# Substitutions in a minibinder against Tn2501 resolvase TnpR

The target was the transposon Tn2501 resolvase TnpR from Pseudomonadota.

Target sequence: MSRAFLYARVSTVEQTAENQIAEAKAAGFAIRPNRIITETISGSVAARQRPEFRRLLDRLEDGDVLVVTKLDRLGRSALDVRATVDALASLGVRLHCLALGGVDLTSWTPALTL

Starting binder: SLFKRRGQRLLLRAVQRFRRAVRNVETVDELLEKQYEADRELFRILKRYGLVPPEFMPPFLQYADVFFRVQDVLEAREARRGGRAGGRRARQ

The two are predicted to dock like this:
């Protein structure tokens, strides 16, 4: 059974990840509390410079699933987002962005069995 | 695949609509409202045309670039207002 993680970034300490957690659960992702990674940090900080996101990357293994609610959780720029997506794909991690209906951003399988 | 190409063209048009929609936003909240609507439109196109990452990533990155550029402008405006309040402590 694959492990599912949620990365929830917020900009201020007054904000919480509660809405992001609720969205992930509503989308059908069963995420254990110890796999909910929260971080209070500016969105202008590059993803690989975010301490909790870096620690998360070290925890992720082939076959894991990572959920984020929106693109700006994955980087500070389009280039940063692309680098993050590529890094997760190279680890064998599937990445889902809930704002885009949960589309797997890391799938490179051209033949979809529908 | 003419079907997939049509989906890709529609994605690019959706990105252009988003670009126009955010030209005059003045707050991050307004930007996020426009992003919500754009995400829904992009998702509908991705699903309808069965687009996979190599097929949708280029317009997707353009979309992200528009979002981040506008966000940077709006955050800089907010920082100038808040930075005005915090300027006294800027001495290091």
């Amino acid at each position: 059974m694959s492990r599912a993680f949620l990365y929830a970034r917020v900009s201020t300490v007054e904000q919480t990840a509660e809405n992001q957690i609720a969205e992930a659960k509503a989308a059908g992702f069963a995420i254990r509390p110890n796999r909910i990674i929260t971080e209070t940090i500016s969105g202008s900080v590059a993803a690989r410079q975010r301490p909790e996101f870096r620690r998360l990357l070290d925890r992720l293994e082939d076959g894991d699933v990572l959920v984020v609610t929106k693109l700006d959780r994955l980087g500070r720029s389009a280039l940063d987002v692309r680098a993050t997506v590529d890094a997760l794909a190279s680890l064998g991690v599937r990445l889902h962005c809930l704002a885009l209906g949960g589309v797997d951003l890391t799938s490179w399988t051209p033949a979809l069995t529908l | 695949s003419l079907f997939k190409r049509r989906g890709q063209r529609l994605l690019l048009r959706a990105v252009q609509r988003f670009r126009r929609a955010v030209r005059n936003v003045e707050t991050v909240d307004e930007l996020l409202e426009k992003q919500y609507e754009a995400d829904r439109e992009l998702f509908r196109i991705l699903k309808r045309y069965g687009l996979v990452p190599p097929e949708f990533m280029p317009p997707f990155l353009q979309y992200a670039d528009v979002f981040f550029r506008v966000q940077d402008v709006l955050e800089a405006r907010e920082a100038r207002r808040g930075g005005r309040a915090g300027g006294r402590r800027a001495r290091q």

All structures and outcomes were computed rather than measured, with each substitution judged by how a model rated the predicted interface.

## 1. Phe60Met

The first mutant replaced Phe60 in binder helix 3, whose contacts were unknown because the starting design could not be placed reliably. The substitution was predicted to be helpful, and this mutant became the reference. Met60 lay against target Leu100 and Trp108, where a flexible hydrophobic chain may have fitted better than a rigid ring.

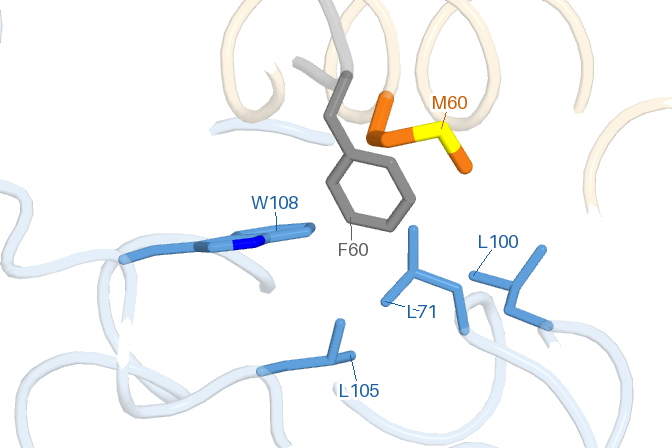
Phe60Met near target Leu71, Leu100, Leu105 and Trp108, with the old side chain gray, the new one orange and target residues blue. Throughout, dashed lines are the polar contacts of just the one model drawn; only those that persist from model to model count as bonds in the text.

## 2. Val52Lys and Tyr63Gln

Binder loop residue Val52 touched target Val103 and Trp108 and made a backbone hydrogen bond to Ser107, while Tyr63 in helix 3 had no consistent partner. The calculation strongly disfavored the pair, which was dropped. No reliable binding mode remained. A charge beside hydrophobic residues could explain this, although the Tyr63 substitution may also have contributed.

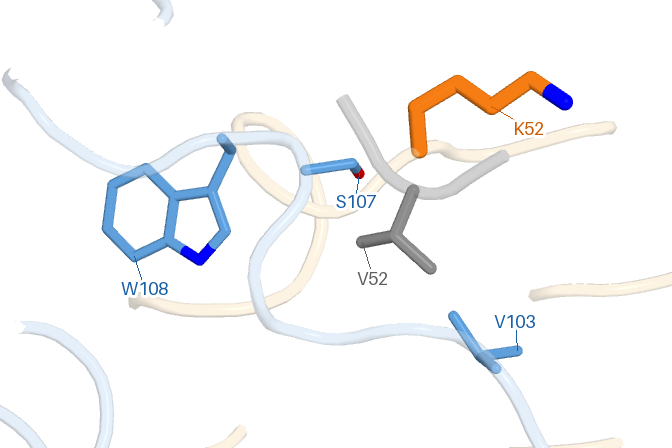
Val52Lys with target Val103, Ser107 and Trp108.

## 3. Phe43Ala

Phe43 in binder helix 2 rested on target Leu100 and Gly101. Alanine gave a much better predicted binder, which became the reference. Ala43 touched only Leu100, and the binder shifted, bringing Pro53 onto target Leu105 and Phe56 onto Val103 and Leu105, at the cost of some Leu46 and Val52 contacts. The bulky ring had probably prevented this seating.

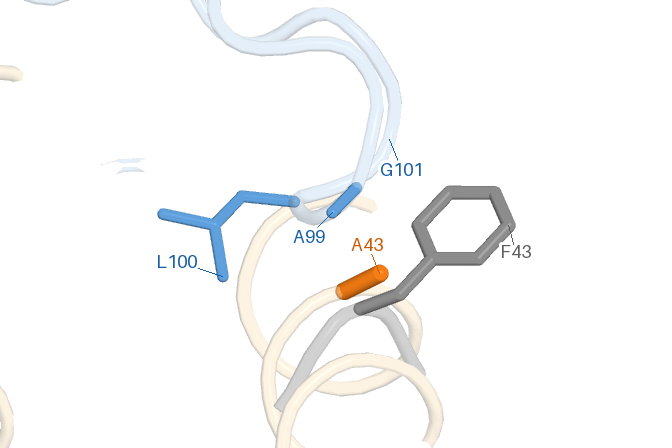
Phe43Ala with target Ala99, Leu100 and Gly101.

## 4. Gln35Met and Ala43Val

In helix 2, Gln35 hydrogen-bonded to target Lys70 and Asp72, and Ala43 touched Leu100. The predicted effect was strongly negative, so neither substitution was kept. The mutant could not be placed with confidence. Methionine cannot reproduce the amide's hydrogen bonds, and valine is larger and less suited to helices than alanine, so either could have been responsible.

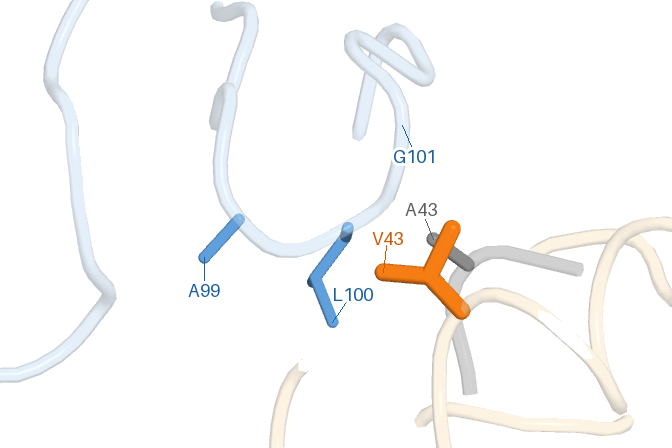
Ala43Val with target Ala99, Leu100 and Gly101.

## 5. Asp39Ser and Met57Leu

Asp39 in helix 2 sat against target Ala99, while Met57 in helix 3 grazed Val85 and Leu105. This mutant was a far poorer predicted binder, and the reference stood. Ser39 still met Ala99, but Leu57 engaged target Arg82 and Trp108. The binder moved, and Pro53 and Phe56 left target Leu105. That lost hydrophobic packing may have mattered, whichever substitution caused it.

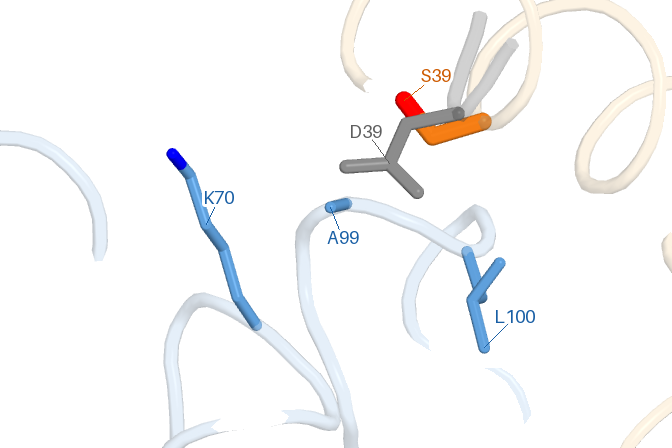
Asp39Ser with target Lys70, Ala99 and Leu100.

## 6. Asp39Lys and Ala43Gly

Binder Asp39 and Ala43, a helical turn apart, contacted target Ala99 and Leu100, respectively. Replacing both was predicted to be very harmful, and the mutant was discarded. It had no dependable orientation on the target. Lysine might have been repelled by target Lys70, while glycine removed a packing methyl group and might have loosened the helix.

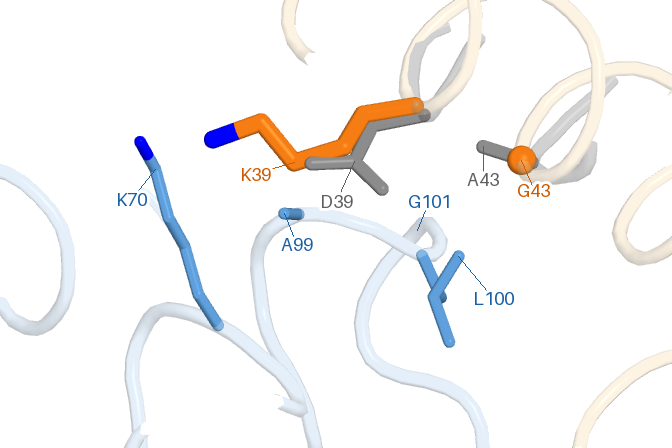
Asp39Lys and Ala43Gly laid onto the reference pose, with target Lys70, Ala99, Leu100 and Gly101.

## 7. Asp39Met and Met60Thr

Here the binder residues replaced were Asp39, beside target Ala99, and Met60, against Leu100. The combination was predicted to destabilize the complex greatly and was not retained. No trustworthy arrangement emerged. Threonine may have been too short to reach Leu100, but its effect could not be separated from losing the aspartate.

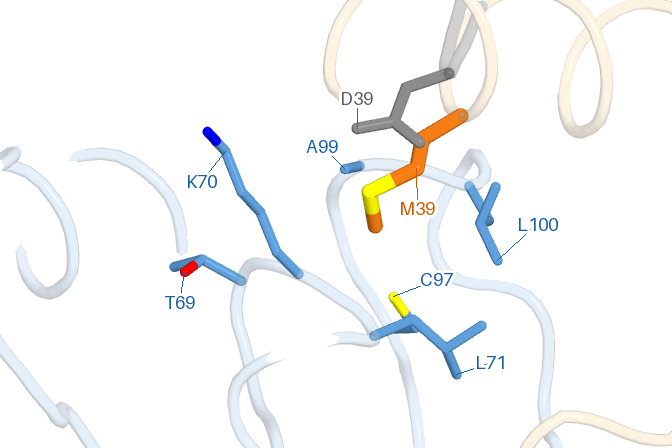
Asp39Met laid onto the reference pose, with nearby target residues including Lys70, Ala99 and Leu100.

## 8. Phe68Val

Phe68 in helix 3 spread across target Asp72, Gly75, Arg76, Ser77, Ala78 and Val81. Valine was heavily disfavored by the calculation, so phenylalanine stayed. Val68 reached only Asp72 and Arg76, and the binder repositioned. A new salt bridge from binder Asp39 to target Lys70 apparently could not compensate for the ring's broad coverage.

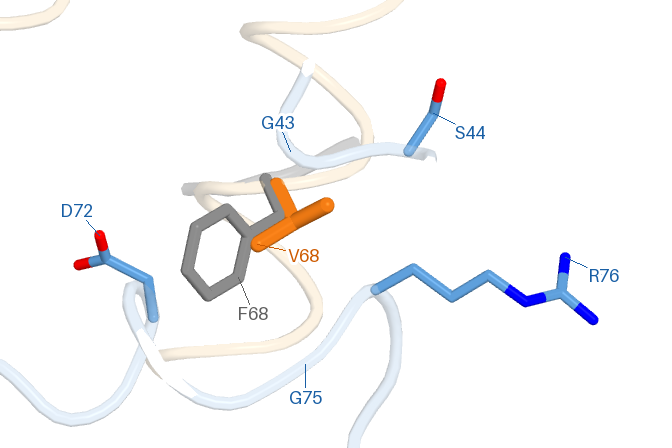
Phe68Val, with the old binder laid onto the new pose, near target Gly43, Ser44, Asp72, Gly75 and Arg76.

## 9. Asp65Leu

Asp65 in helix 3 only brushed target Ala78. Leucine had a large negative predicted effect and was rejected. The model no longer settled on a convincing complex. So faint an original contact did not explain the result.

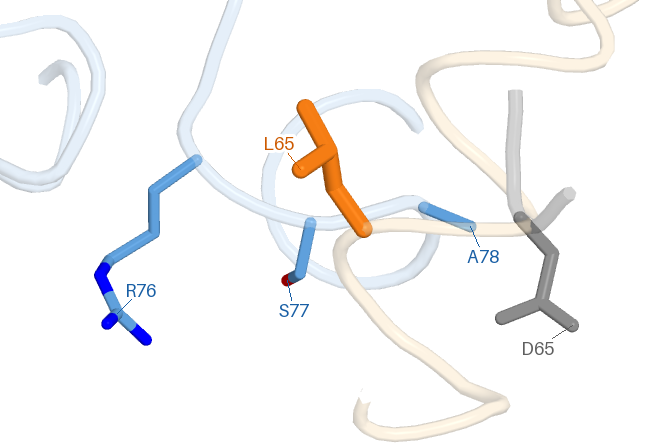
Asp65Leu laid onto the reference pose, with target Arg76, Ser77 and Ala78.

## 10. Pro53Ala and Tyr63Leu

Pro53, at the start of helix 3, nestled against target Leu105, Ser107 and Trp108, whereas binder Tyr63 made no lasting contact. The mutant was a much poorer predicted binder, leaving the reference unchanged. Ala53 merely skimmed Leu105, Leu63 found no partner, and a shift took binder Ala64 off target Ala78. Either reduced packing or an internal role for Tyr63 could account for this.

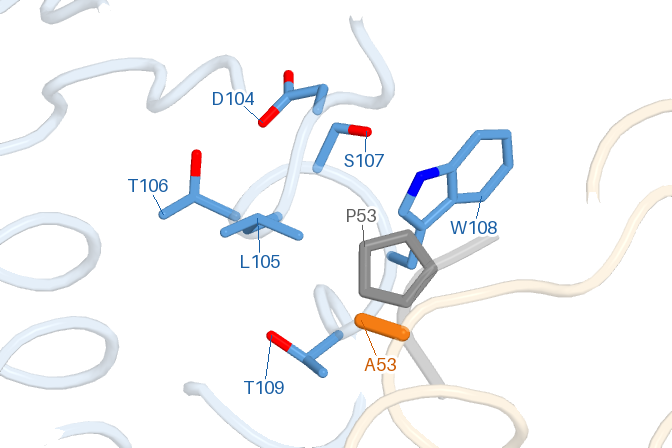
Pro53Ala beside target residues Asp104 through Thr109.

## 11. Leu46Ala

Leu46 in helix 2 leaned on target Val103. Shortening it was predicted to be highly harmful, and leucine was kept. Ala46 had no persistent contact, and the binder resettled, with Leu42 leaving target Leu100 and contacts rearranging around target Ala78. Leucine's hydrophobic reach probably helped hold the helix in place.

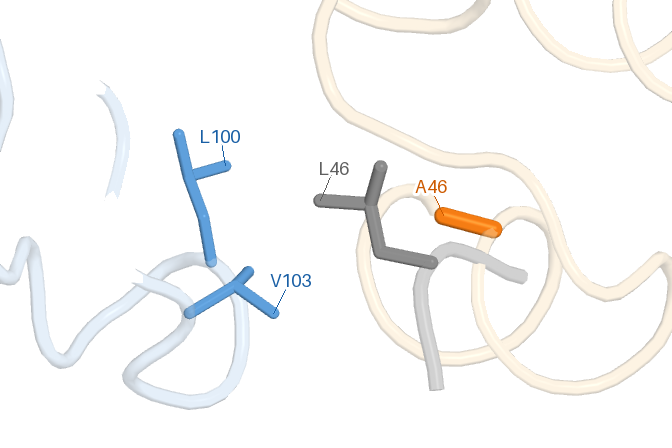
Leu46Ala with target Leu100 and Val103.

## 12. Pro53Ala and Gln71Arg

Binder Pro53 contacted target Leu105, Ser107 and Trp108, while Gln71, farther along helix 3, had no regular partner. The calculation favored this pair, and the mutant became the reference.

Ala53 lay along target Leu105, Thr106 and Ser107 and made a backbone hydrogen bond to Ser107, which binder Val52 now touched too. Arg71 hydrogen-bonded to the backbone of target Arg76. Alanine has the backbone NH that proline lacks, and arginine reaches farther than glutamine, so both could have helped. Neither was tested alone, and Pro53Ala had fared very differently alongside Tyr63Leu.

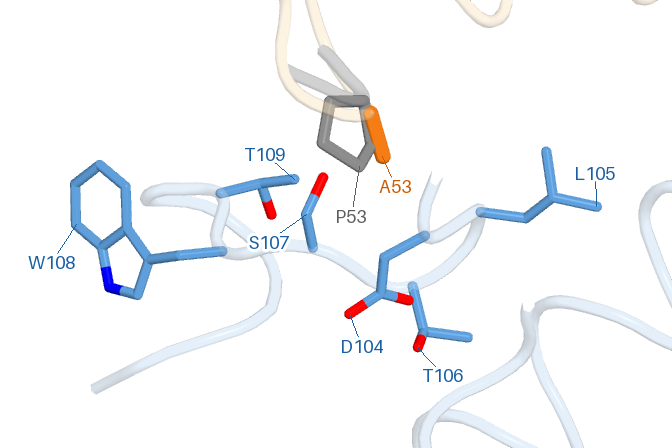
Pro53Ala with the target stretch from Asp104 to Thr109, including Ser107.

## 13. Ala43Tyr

Binder Ala43 still sat against target Leu100. Tyrosine was predicted to destabilize the complex severely and was not adopted. Like the original phenylalanine, it extended to target Gly101, while binder Val52 and Ala64 lost Ser107 and Ala78, respectively. A ring here seemed to prop other parts of the interface apart.

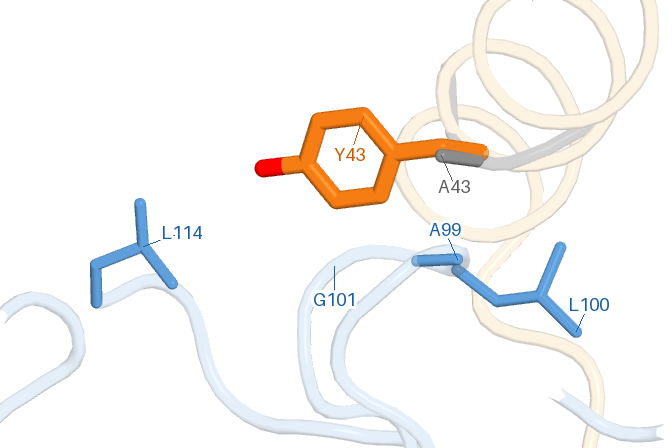
Ala43Tyr with target Ala99, Leu100, Gly101 and Leu114.

## 14. Leu61Tyr

Leu61 in helix 3 rested against target Arg82. The predicted effect of tyrosine was negative, so leucine remained. Tyr61 added target Val81 and binder Met57 reached Trp108, but Ala53 lost its hydrogen bond and packing with target Ser107, and Phe56 left Val103. The extra bulk probably displaced more useful contacts than it created.

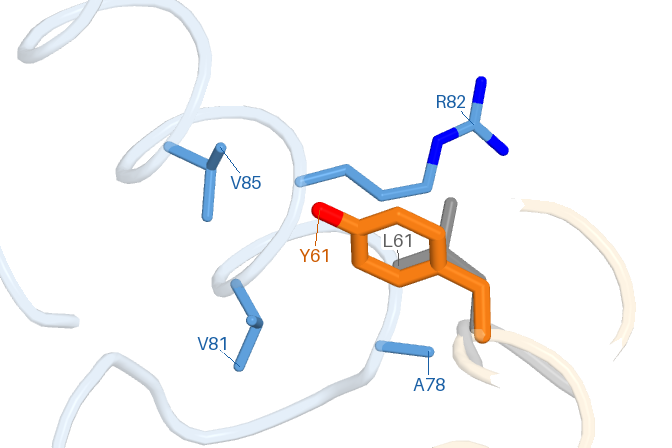
Leu61Tyr with target Ala78, Val81, Arg82 and Val85.

## 15. Ala43Leu and Phe67Ile

Binder Ala43 met target Leu100, and Phe67 in helix 3 met Asp72. The calculation strongly disfavored this mutant, which was set aside. Leu43 also reached target Gly101, Ile67 had no stable contact, and the shifted binder lost Gln35's hydrogen bonds to target Lys70 and Asp72. Crowding at position 43 would fit the earlier results, though losing the Phe67 ring may have added to it.

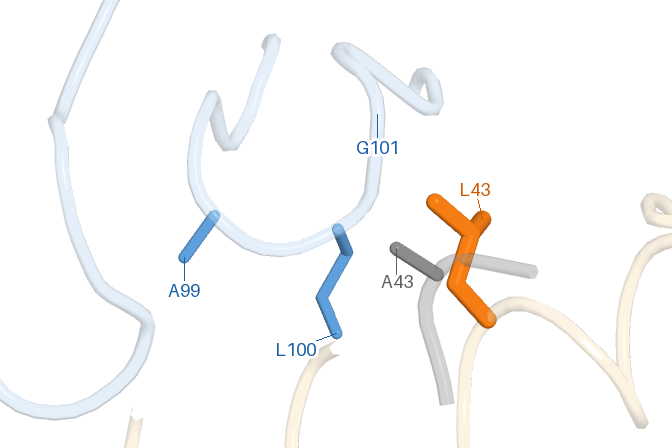
Ala43Leu with target Ala99, Leu100 and Gly101.

## 16. Asp39Val

Binder Asp39, which touched target Ala99, was now replaced alone. Valine made a poorer predicted binder, and the reference held. The Ala99 contact survived, but binder Gln35 lost its hydrogen bond to target Asp72, and Leu42 came off Leu100. A beta-branched side chain may have disturbed these helical neighbors, or the negative charge may have been useful near target Lys70.

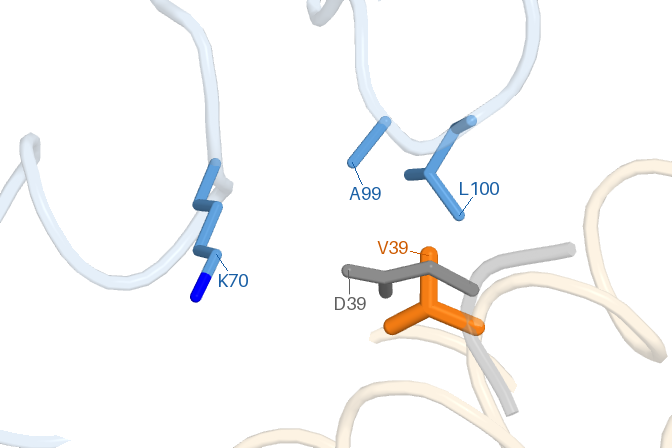
Asp39Val with target Lys70, Ala99 and Leu100.

## 17. Met57Ile

Binder Met57 made only glancing contact with target Val85 and Leu105. Isoleucine was predicted to be very harmful and was not carried forward. Ile57 and Met60 both met target Trp108, but binder Ala53 lost Ser107 and Phe56 lost Val103. As with the earlier leucine, a branched chain may have fitted less easily than methionine.

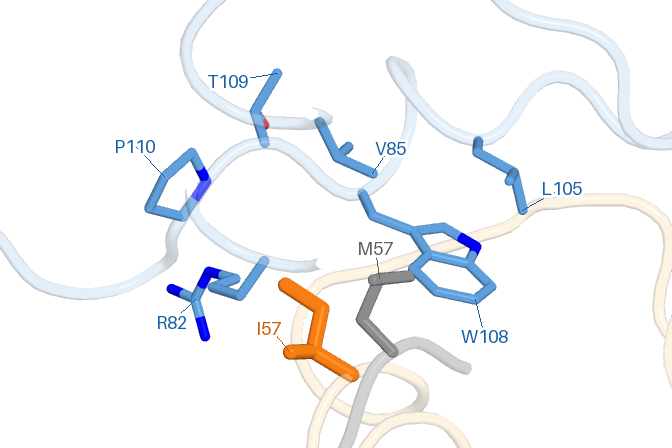
Met57Ile with nearby target residues including Arg82, Val85, Leu105 and Trp108.

## 18. Leu42Gln

Leu42 in helix 2 lay against target Leu100. Glutamine was predicted to be harmless but offered no clear gain, so the reference was retained. Gln42 only grazed Leu100, while binder Gln35 gained packing against target Lys70. Close hydrophobic contact from position 42 appeared dispensable.

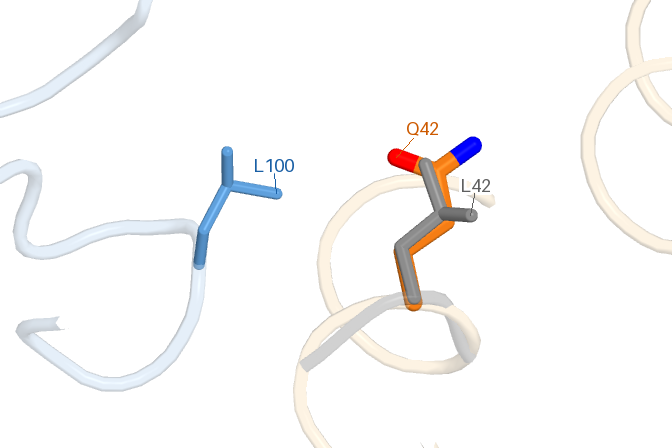
Leu42Gln with target Leu100.

## The best design

Mutant 12 ranked highest, carrying Phe43Ala, Pro53Ala, Phe60Met and Gln71Arg. It was a far better predicted binder than the start, with a confidently modelled interface.

Final sequence: SLFKRRGQRLLLRAVQRFRRAVRNVETVDELLEKQYEADRELARILKRYGLVAPEFMPPMLQYADVFFRVRDVLEAREARRGGRAGGRRARQ

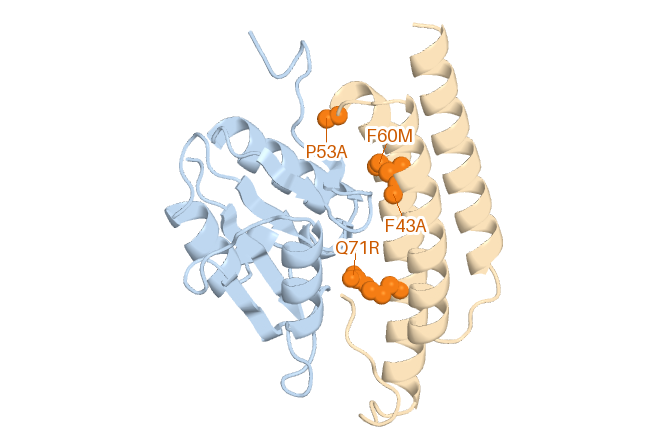
The final complex, with the target pale blue, the binder pale orange and side chains that differ from the start as orange spheres.

## What the predictions favored

On binder helix 2, the predictions favored a small alanine at position 43 against target Leu100 and a longer hydrophobic leucine at 46 against Val103. Aspartate was preferred at 39, while 42 tolerated glutamine. Gln35 supplied hydrogen bonds to target Lys70 and Asp72, although it was never changed alone.

On helix 3, they favored flexible methionines at 57 and 60, leucine at 61, aspartate at 65 and a broad aromatic ring at 68 over the target's Gly75 to Ser77 loop. Ala53 and Arg71 were favored as a pair, hydrogen-bonding to target Ser107 and Arg76.

The predictions argued against bulk at binder positions 43 and 61, shorter side chains at 46 and 68, branching at 57, valine at 39 and leucine at 65. Several disfavored mutants gained contacts while pulling the binder off the target's Val103 to Ser107 stretch, so preserving that fit appeared more valuable than adding packing elsewhere.